Nanobody variants against the transcriptional regulator YgaV

The starting design is a 116-residue nanobody (VHH) modelled against YgaV, a putative HTH-type transcriptional regulator from Betaproteobacteria.

Target sequence: MSSMPQAEQLIEEPIDLDRVSRALQAMAHPLRLKILCMLGEAEEIHVQGIVNLVGSTQSNISQHLSSMREKGVLISRREANHIYYRISDRRTVDLIAMFRDVFCGFAD

Starting design: QLQLVESGGGLVQAGGSMRLSCAASGSIRDYMMGWHRQAPGKQRELVAAIFAYYTNYDDSVKGRFTISRDNTKNTVYLQMNSLKVEDTAVYYCARSRPNSGEPDYWGQGTQVTVSS

Backbone model:
């Protein structure tokens, strides 16, 4: 008889549905989804690159980015006068790809 | 040294169509690519941008212009339909790294002239 104990067999953590709901609400906007998809294609993007590819005003883009950072979806990094954004958890990219497959999954 | 070479410009009547090409001497796959234009006496302005499968357009060309890319040929295209006299400009191809605020390489430009 042999056993291979798992390092993580201790406790199943409860799901915080309010936190999950708030994270989903933070992403539920066409412009934010576009930003998230682009950040999935690069590890980190300069804020001006985001503005150039999303097609809104810099002020509006900055508000969306700040909101997603405040909700923990994005992390920002400042280097002198430059601001860069990345996704805090890369699994968010996979989640968005699954949504695309489910709801927009006919490419032909 | 990366080189960007635009082609396909010329003279076209208003309402016509034209396709610009930008051939890169190296990979463009992981880069943001853009078309900019500069009309006489005006500042250079971003017209269209592409990164991966995502695109954006200046409002003045939305619905009329289409940016696309072929990563295997390291080429970016700008399909311009329903051309207007106001589209007359020198068109430049540019490459940017995602973590940069401005392009790191520019093409020499190709003239597009739209006559009424």
């Amino acid at each position: 008889m042999s056993s291979m104990p798992q390092a993580e067999q201790l406790i199943e953590e409860p799901i915080d549905l309010d936190r999950v709901s708030r994270a989903l609400q933070a992403m539920a906007h066409p412009l934010r989804l576009k930003i998230l998809c682009m950040l999935g294609e690069a590890e980190e993007i300069h804020v001006q690159g985001i503005v150039n590819l999303v097609g809104s005003t810099q002020s509006n883009i900055s508000q969306h980015l700040s909101s997603m950072r405040e909700k923990g979806v994005l992390i920002s990094r400042r280097e002198a006068n430059h601001i860069y954004y990345r996704i805090s958890d890369r699994r968010t990219v996979d989640l968005i790809a699954m949504f695309r497959d489910v709801f927009c999954g006919f490419a032909d | 040294q990366l080189q960007l070479v635009e082609s396909g410009g010329g003279l076209v009547q208003a309402g016509g169509s034209m396709r610009l090409s930008c051939a890169a001497s190296g990979s463009i796959r992981d880069y943001m690519m853009g078309w900019h234009r500069q009309a006489p006496g005006k500042q250079r302005e971003l017209v269209a941008a592409i990164f991966a499968y995502y695109t954006n357009y200046d409002d003045s060309v939305k619905g009329r212009f289409t940016i696309s890319r072929d990563n295997t040929k390291n080429t970016v295209y700008l399909q311009m339909n329903s051309l207007k006299v106001e589209d007359t400009a020198v068109y430049y191809c540019a490459r940017s790294r995602p973590n940069s605020g401005e392009p790191d390489y520019w093409g020499q430009g190709t003239q597009v002239t739209v006559s009424s």

Numbering runs sequentially along each chain and follows no antibody scheme. In the binder's CDR2, F51 rests against target E41, A42 and L53, A52 meets target E41, and Y54 lies on target C37 and M38. Binder T55 makes a backbone hydrogen bond to target K34, while binder N56 touches target N52 and L53 and hydrogen-bonds to the N52 backbone. CDR1 places M32 against target I45, G49 and L53, and framework residue L46 meets target N52. In CDR3, P98 sits on target A42 and shares a backbone-to-backbone hydrogen bond with target H46, and N99 leans on target Y84.

All structures and outcomes here are computed, not measured. Each candidate is made from the best design so far, called the template, and compared with it.

Candidate 1. Is G101P in CDR3 a good or a bad idea for binding? Result: A good idea, as predicted affinity rises. Glycine only grazes target H46 and Q48, whereas proline settles against H46 and the strand residue H82. Binder N99 also gains contact with target E44. Proline's ring adds packing surface and may steady the loop. G101P is carried forward into the template.

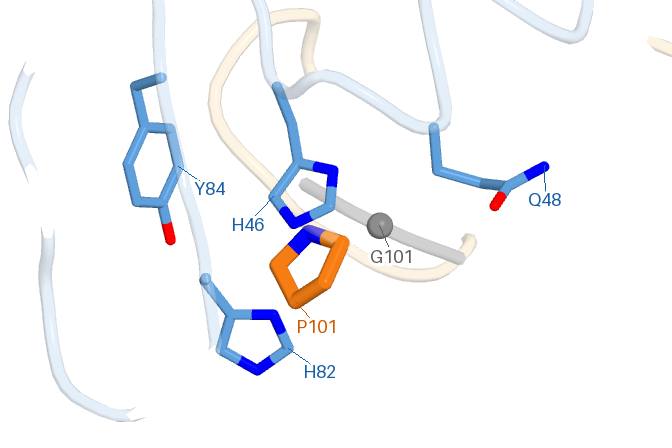
G101P, with the old side chain in gray, the new one in orange, and target H46, Q48, H82 and Y84 in blue. Only one of the repeated predictions is pictured each time, with dashes for its possible hydrogen bonds; a bond that most other predictions lack is treated as absent in the text.

Candidate 2. Can the S100H variant out-bind the template? Result: No, it is predicted to fall short. At this CDR3 position, serine and histidine alike only brush target H46 and Y84, and the neighbouring binder N99 loses its contact with Y84. The ring seems to disturb its neighbour while adding little itself. The template keeps S100.

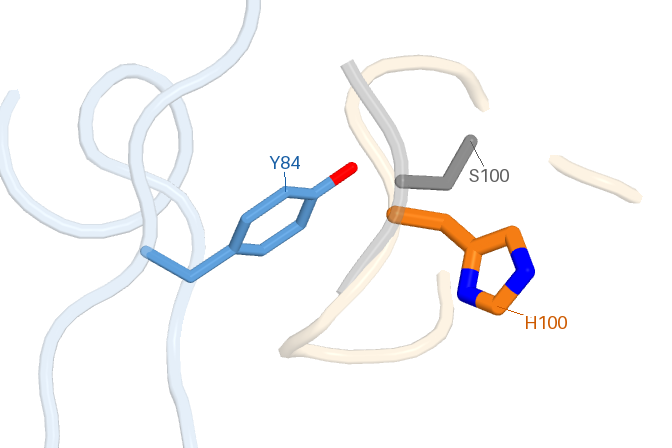
S100H shown with target Y84.

Candidate 3. If N56Y is swapped into CDR2, does the binder hold the target any differently? Result: Yes, its modelled hold weakens. Tyrosine still touches target N52 and L53 but lacks asparagine's hydrogen bond to the N52 backbone, and binder M32 loses target I45. Binder Y54 gains contact with target L53 and a hydrogen bond to the target M38 backbone, apparently too little to compensate. N56 stays.

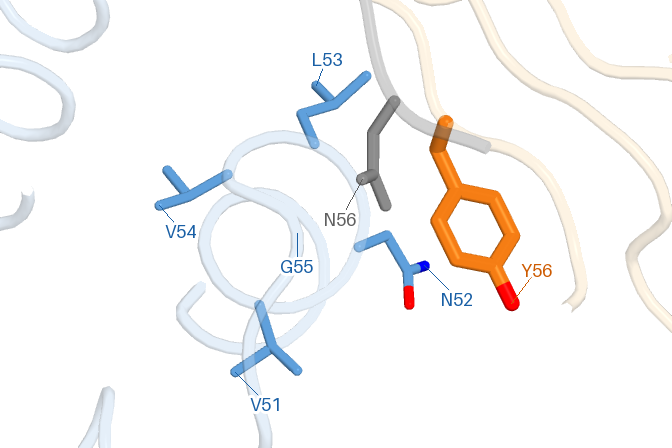
N56Y beside the target stretch from V51 to G55.

Candidate 4. Should pairing Y54F with N56I leave us worried or reassured about binding? Result: Worried, since binding is predicted to worsen greatly. In the template, Y54 covers target K34, C37 and M38, and N56 bonds to the target N52 backbone. The variant cannot be placed reliably, so its contacts are unknown. An isoleucine side chain cannot make that bond, but neither edit is isolated here. Both are dropped.

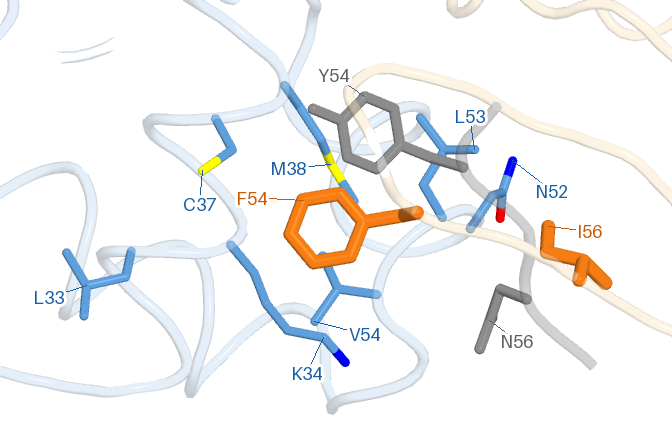
Y54F and N56I with target residues including K34, C37, M38, N52 and L53.

Candidate 5. Is N99H likely to improve, impair or maintain binding? Result: It is predicted to impair binding severely. Asparagine in this CDR3 position lies against E44 in a target loop and Y84 in a target strand. With histidine, no dependable binding arrangement emerges, perhaps because the larger, rigid ring fits this spot poorly. The template is unchanged.

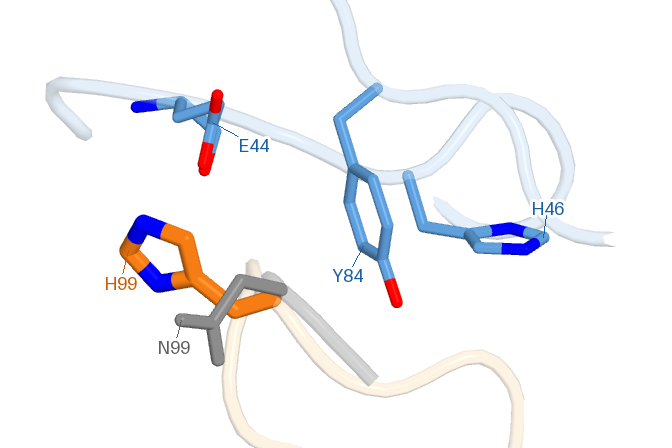
N99H with target E44, H46 and Y84.

Candidate 6. At a best estimate, does N99G strengthen, weaken or preserve binding? Result: It weakens binding, by this computed estimate. With the side chain gone, packing against target E44 and Y84 fades to glancing contact with them and H46. Glycine may also loosen the loop. N99 is retained.

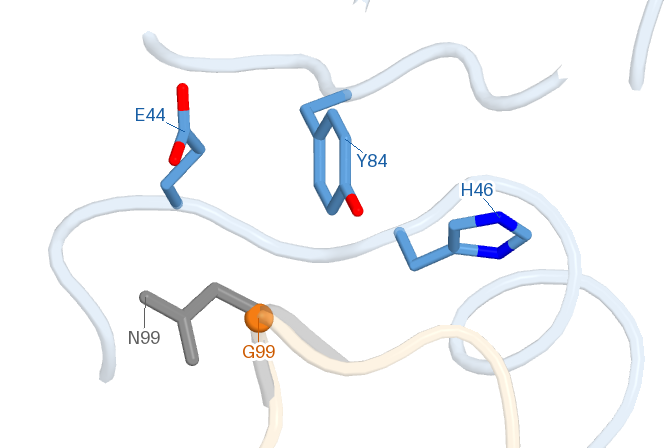
N99G near target E44, H46 and Y84.

Candidate 7. Is N99F together with P101G a good or a bad idea for binding? Result: A bad idea, as predicted binding drops steeply. The template's N99 meets target E44 and Y84, and its P101 meets target H46 and H82, but the variant has no trustworthy placement. P101G undoes an earlier gain and probably contributes, while the share due to phenylalanine is unknown. Neither edit is kept.

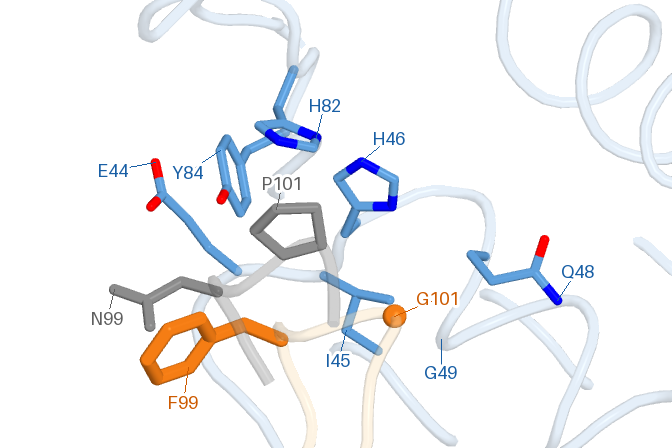
N99F and P101G with target residues including E44, H46, H82 and Y84.

Candidate 8. Can the N99S variant out-bind the template? Result: No, it falls short in the prediction. Serine only skims target E44, H46 and Y84, and binder N56 no longer packs against target N52. Serine is polar like asparagine but shorter, which suggests that polarity without reach is insufficient. The template stands.

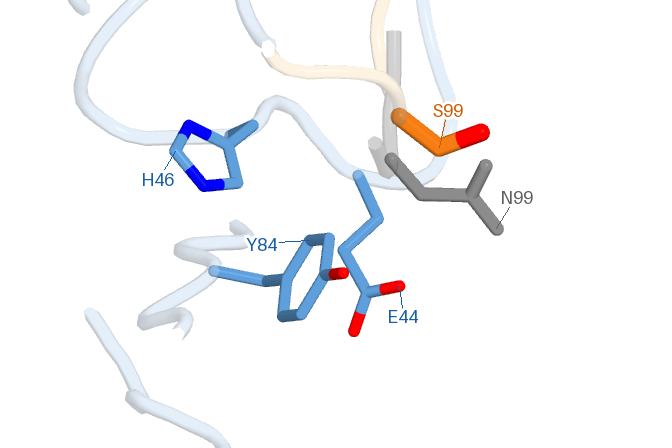
N99S alongside target E44, H46 and Y84.

Candidate 9. With N99L swapped in, does the binder grip the target any differently? Result: Yes, it is expected to lose some grip. Leucine keeps asparagine's contacts with target E44 and Y84, and binder Y54 even gains target F106, so the contacts do not explain the loss. A polar amide may suit the charged E44 better than a hydrocarbon of similar size. N99 remains.

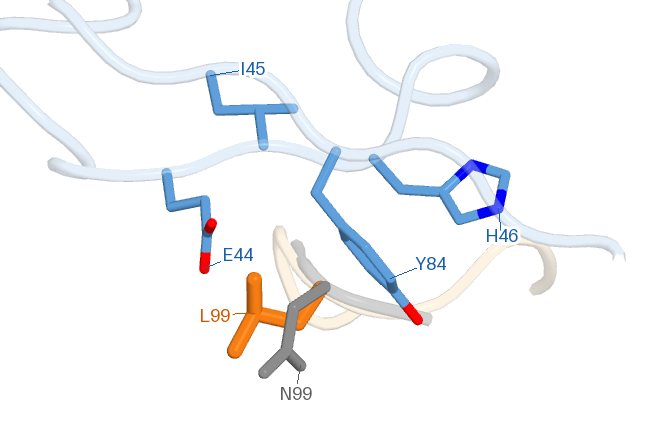
N99L with target E44, I45, H46 and Y84.

Candidate 10. For binding, is Y54K with N99D cause for concern or for confidence? Result: Concern, because binding is predicted to be far worse. In the template, Y54 lies on target K34, C37 and M38, and N99 on target E44 and Y84. The variant yields no reliable complex. Each edit could bring like charges together, lysine near K34 and aspartate near E44, though their effects cannot be separated. Both are discarded.

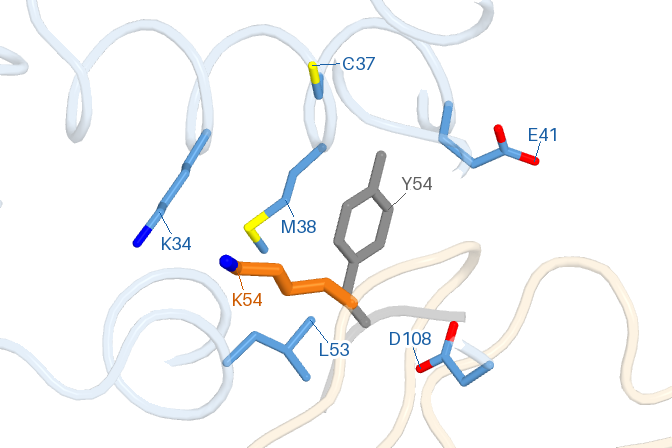
Y54K with target residues including K34, C37, M38 and E41.

Candidate 11. Would you expect P98I to improve, impair or maintain binding? Result: It is predicted to impair binding greatly. Isoleucine keeps this CDR3 position's contact with target A42 and adds I45, but the backbone hydrogen bond with H46 disappears. Binder M32 trades target I45 and G49 for N52, and binder A52 loses target E41. Proline probably holds a loop shape that supports both the bond and the wider fit. P98 stays.

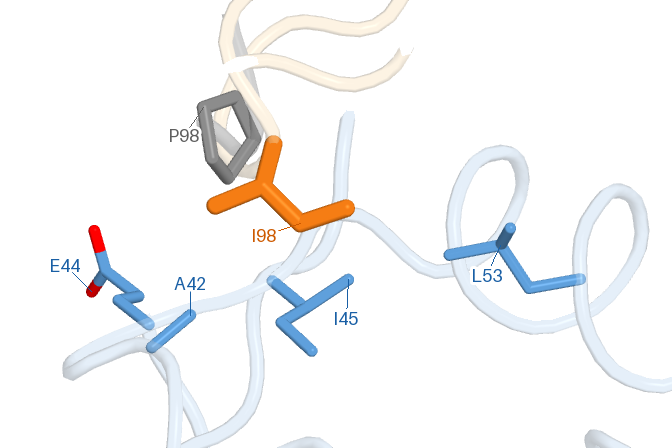
P98I with target A42, E44, I45 and L53.

Candidate 12. What is the best estimate for P101R: stronger, weaker or unchanged binding? Result: Much weaker, as computed. Arginine still reaches target H46 and H82, but binder N99 loses target E44 and binder N56 stops packing against target N52. The E44 contact is also absent with glycine at binder position 101, suggesting that proline helps by shaping the loop as well as by touching the target. P101 is retained.

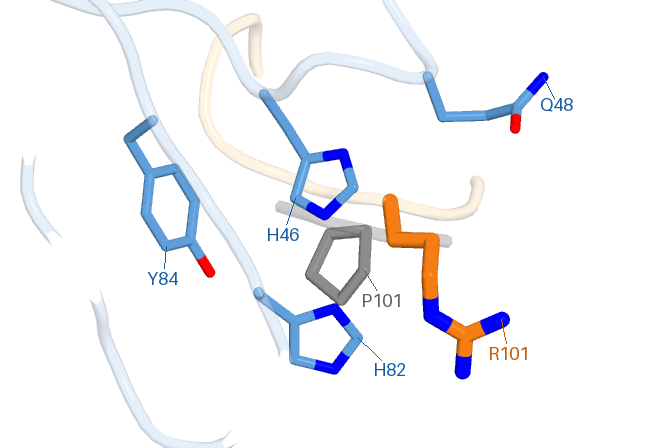
P101R with target H46, Q48, H82 and Y84.

Candidate 13. Is combining F51L and S100Y a good or a bad idea for binding? Result: A bad idea, with a large fall in predicted binding. The template's F51 presses on target E41, A42 and L53, while S100 hardly meets target H46 and Y84. The variant cannot be positioned with confidence. Losing a ring in CDR2, adding one in CDR3, or both could be responsible. Neither edit goes forward.

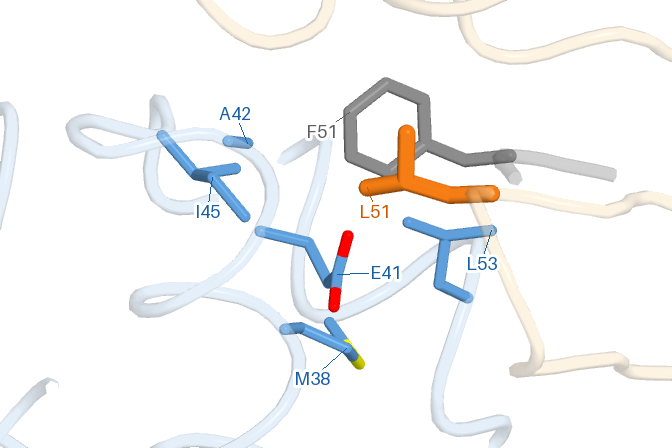
F51L with target M38, E41, A42, I45 and L53.

Candidate 14. Can the A49V variant out-bind the template? Result: Yes, it is predicted to. Alanine at this CDR2 position scarcely reaches the target's helical N52 and L53, whereas valine packs against both. Its extra methyl groups plausibly fill a small gap, outweighing the loss of packing between binder N56 and target N52. A49V joins G101P in the template.

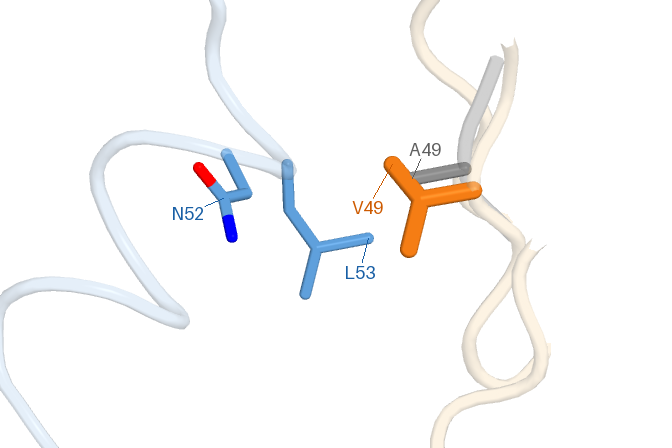
A49V with target N52 and L53.

Candidate 15. If F51S is swapped in, does the binder hold on any differently? Result: Yes, its predicted hold is far weaker. Phenylalanine spans target E41, A42 and L53, and with serine no convincing placement is found. A small polar side chain probably leaves this largely nonpolar patch uncovered. The template keeps F51.

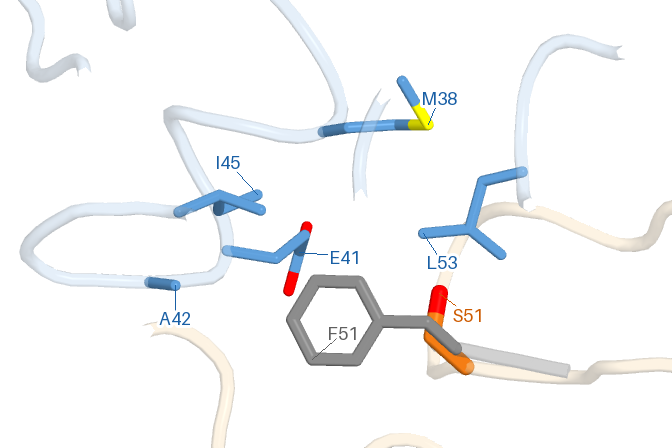
F51S laid onto the template's pose, with target M38, E41, A42, I45 and L53.

Candidate 16. Should F51M leave us worried or reassured about binding? Result: Worried, as binding is predicted to worsen. Methionine keeps target A42 and L53, loses E41, and picks up M38 and I45, while binder M32 loses its own contact with I45. It fares better than serine, consistent with a need for nonpolar bulk, but a flexible chain seems a poorer fit than the flat ring. F51 remains.

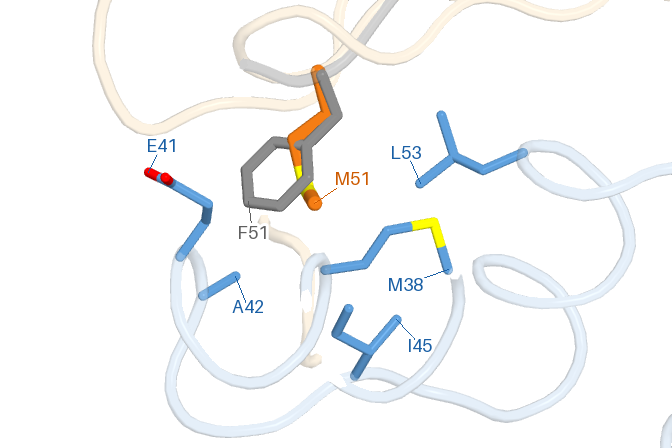
F51M among target M38, E41, A42, I45 and L53.

Candidate 17. Is S100F likely to improve, impair or maintain binding? Result: It is expected to impair binding. Like serine, phenylalanine makes only marginal contact with target H46 and Y84, and binder N99 loses Y84, just as it does with S100H. The repetition suggests that a ring here unsettles the neighbouring contact. S100 stays.

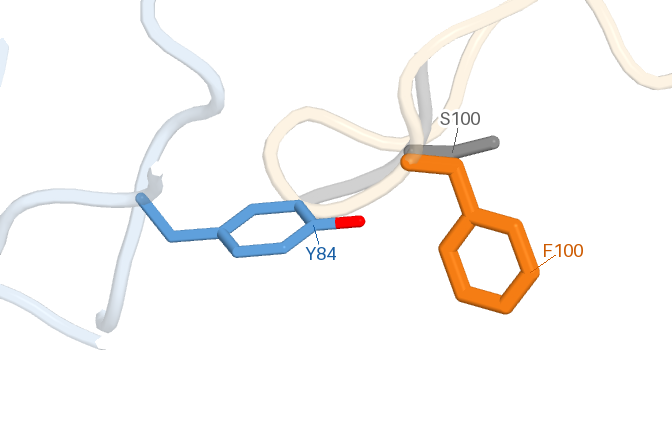
S100F shown with target Y84.

Candidate 18. At a best estimate, do A52K and Y54F together strengthen, weaken or preserve binding? Result: They strengthen it, by this computed estimate. In CDR2, lysine touches target E41 as alanine does, and may add charge attraction. Phenylalanine keeps tyrosine's contacts with target C37 and M38 and adds K34, although tyrosine also reaches K34 in an earlier template. Neither edit can be credited alone, and both are carried forward.

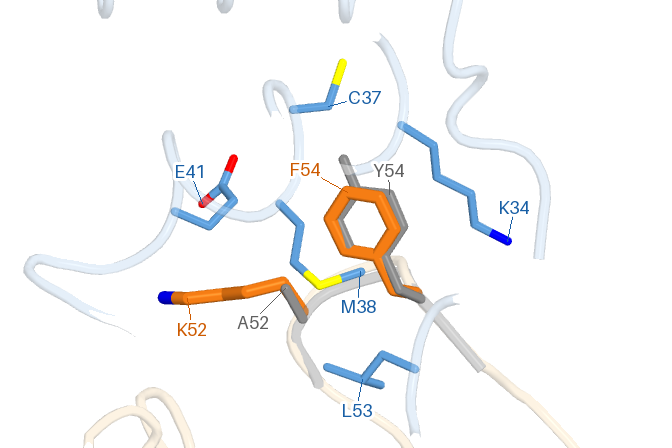
A52K and Y54F with target K34, C37, M38, E41 and L53.

The best design overall carries A49V, A52K, Y54F and G101P. It is predicted to bind far better than the starting design, and its interface is modelled with confidence.

Final design: QLQLVESGGGLVQAGGSMRLSCAASGSIRDYMMGWHRQAPGKQRELVAVIFKYFTNYDDSVKGRFTISRDNTKNTVYLQMNSLKVEDTAVYYCARSRPNSPEPDYWGQGTQVTVSS

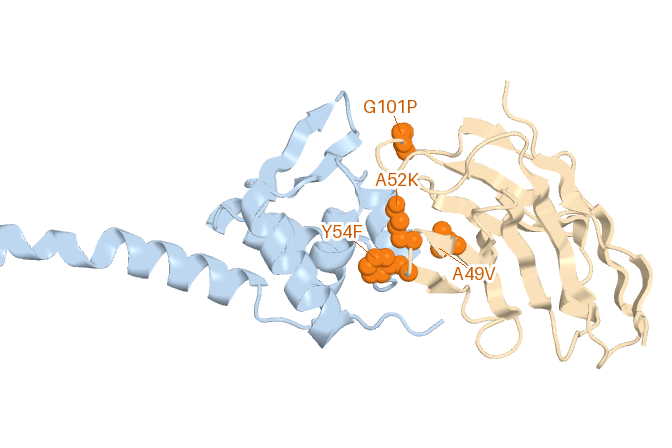
The whole final complex, with the target in pale blue, the binder in pale orange and the side chains that differ from the start as orange spheres.

Against the target's helices, the predictions favor nonpolar side chains of well-matched size. Binder position 51 does best with phenylalanine, which in the final design covers target M38, E41, A42 and L53. Valine is preferred to alanine at binder position 49, where it joins M32 around target L53. Binder F54, on target K34, C37 and M38, and binder K52, beside target E41, are favored as a pair. Binder position 56 prefers asparagine, probably for its hydrogen bond to the target N52 backbone. Binder L46 and Y53 add contacts with target N52 and F106 respectively, though, like M32, they are untested by edits.

Against the target's loop and strands, the predictions favor a CDR3 with prolines at positions 98 and 101, the first bonding through its backbone to target H46 and the second resting on H46 and H82. Between them, asparagine at 99 suits target E44 and Y84 better than the shorter, bulkier or nonpolar alternatives tried, and serine at 100 is preferred to a ring. They argue against replacing either proline, removing the F51 ring or giving up the N56 hydrogen bond and, more tentatively, against placing like charges beside target K34 and E44.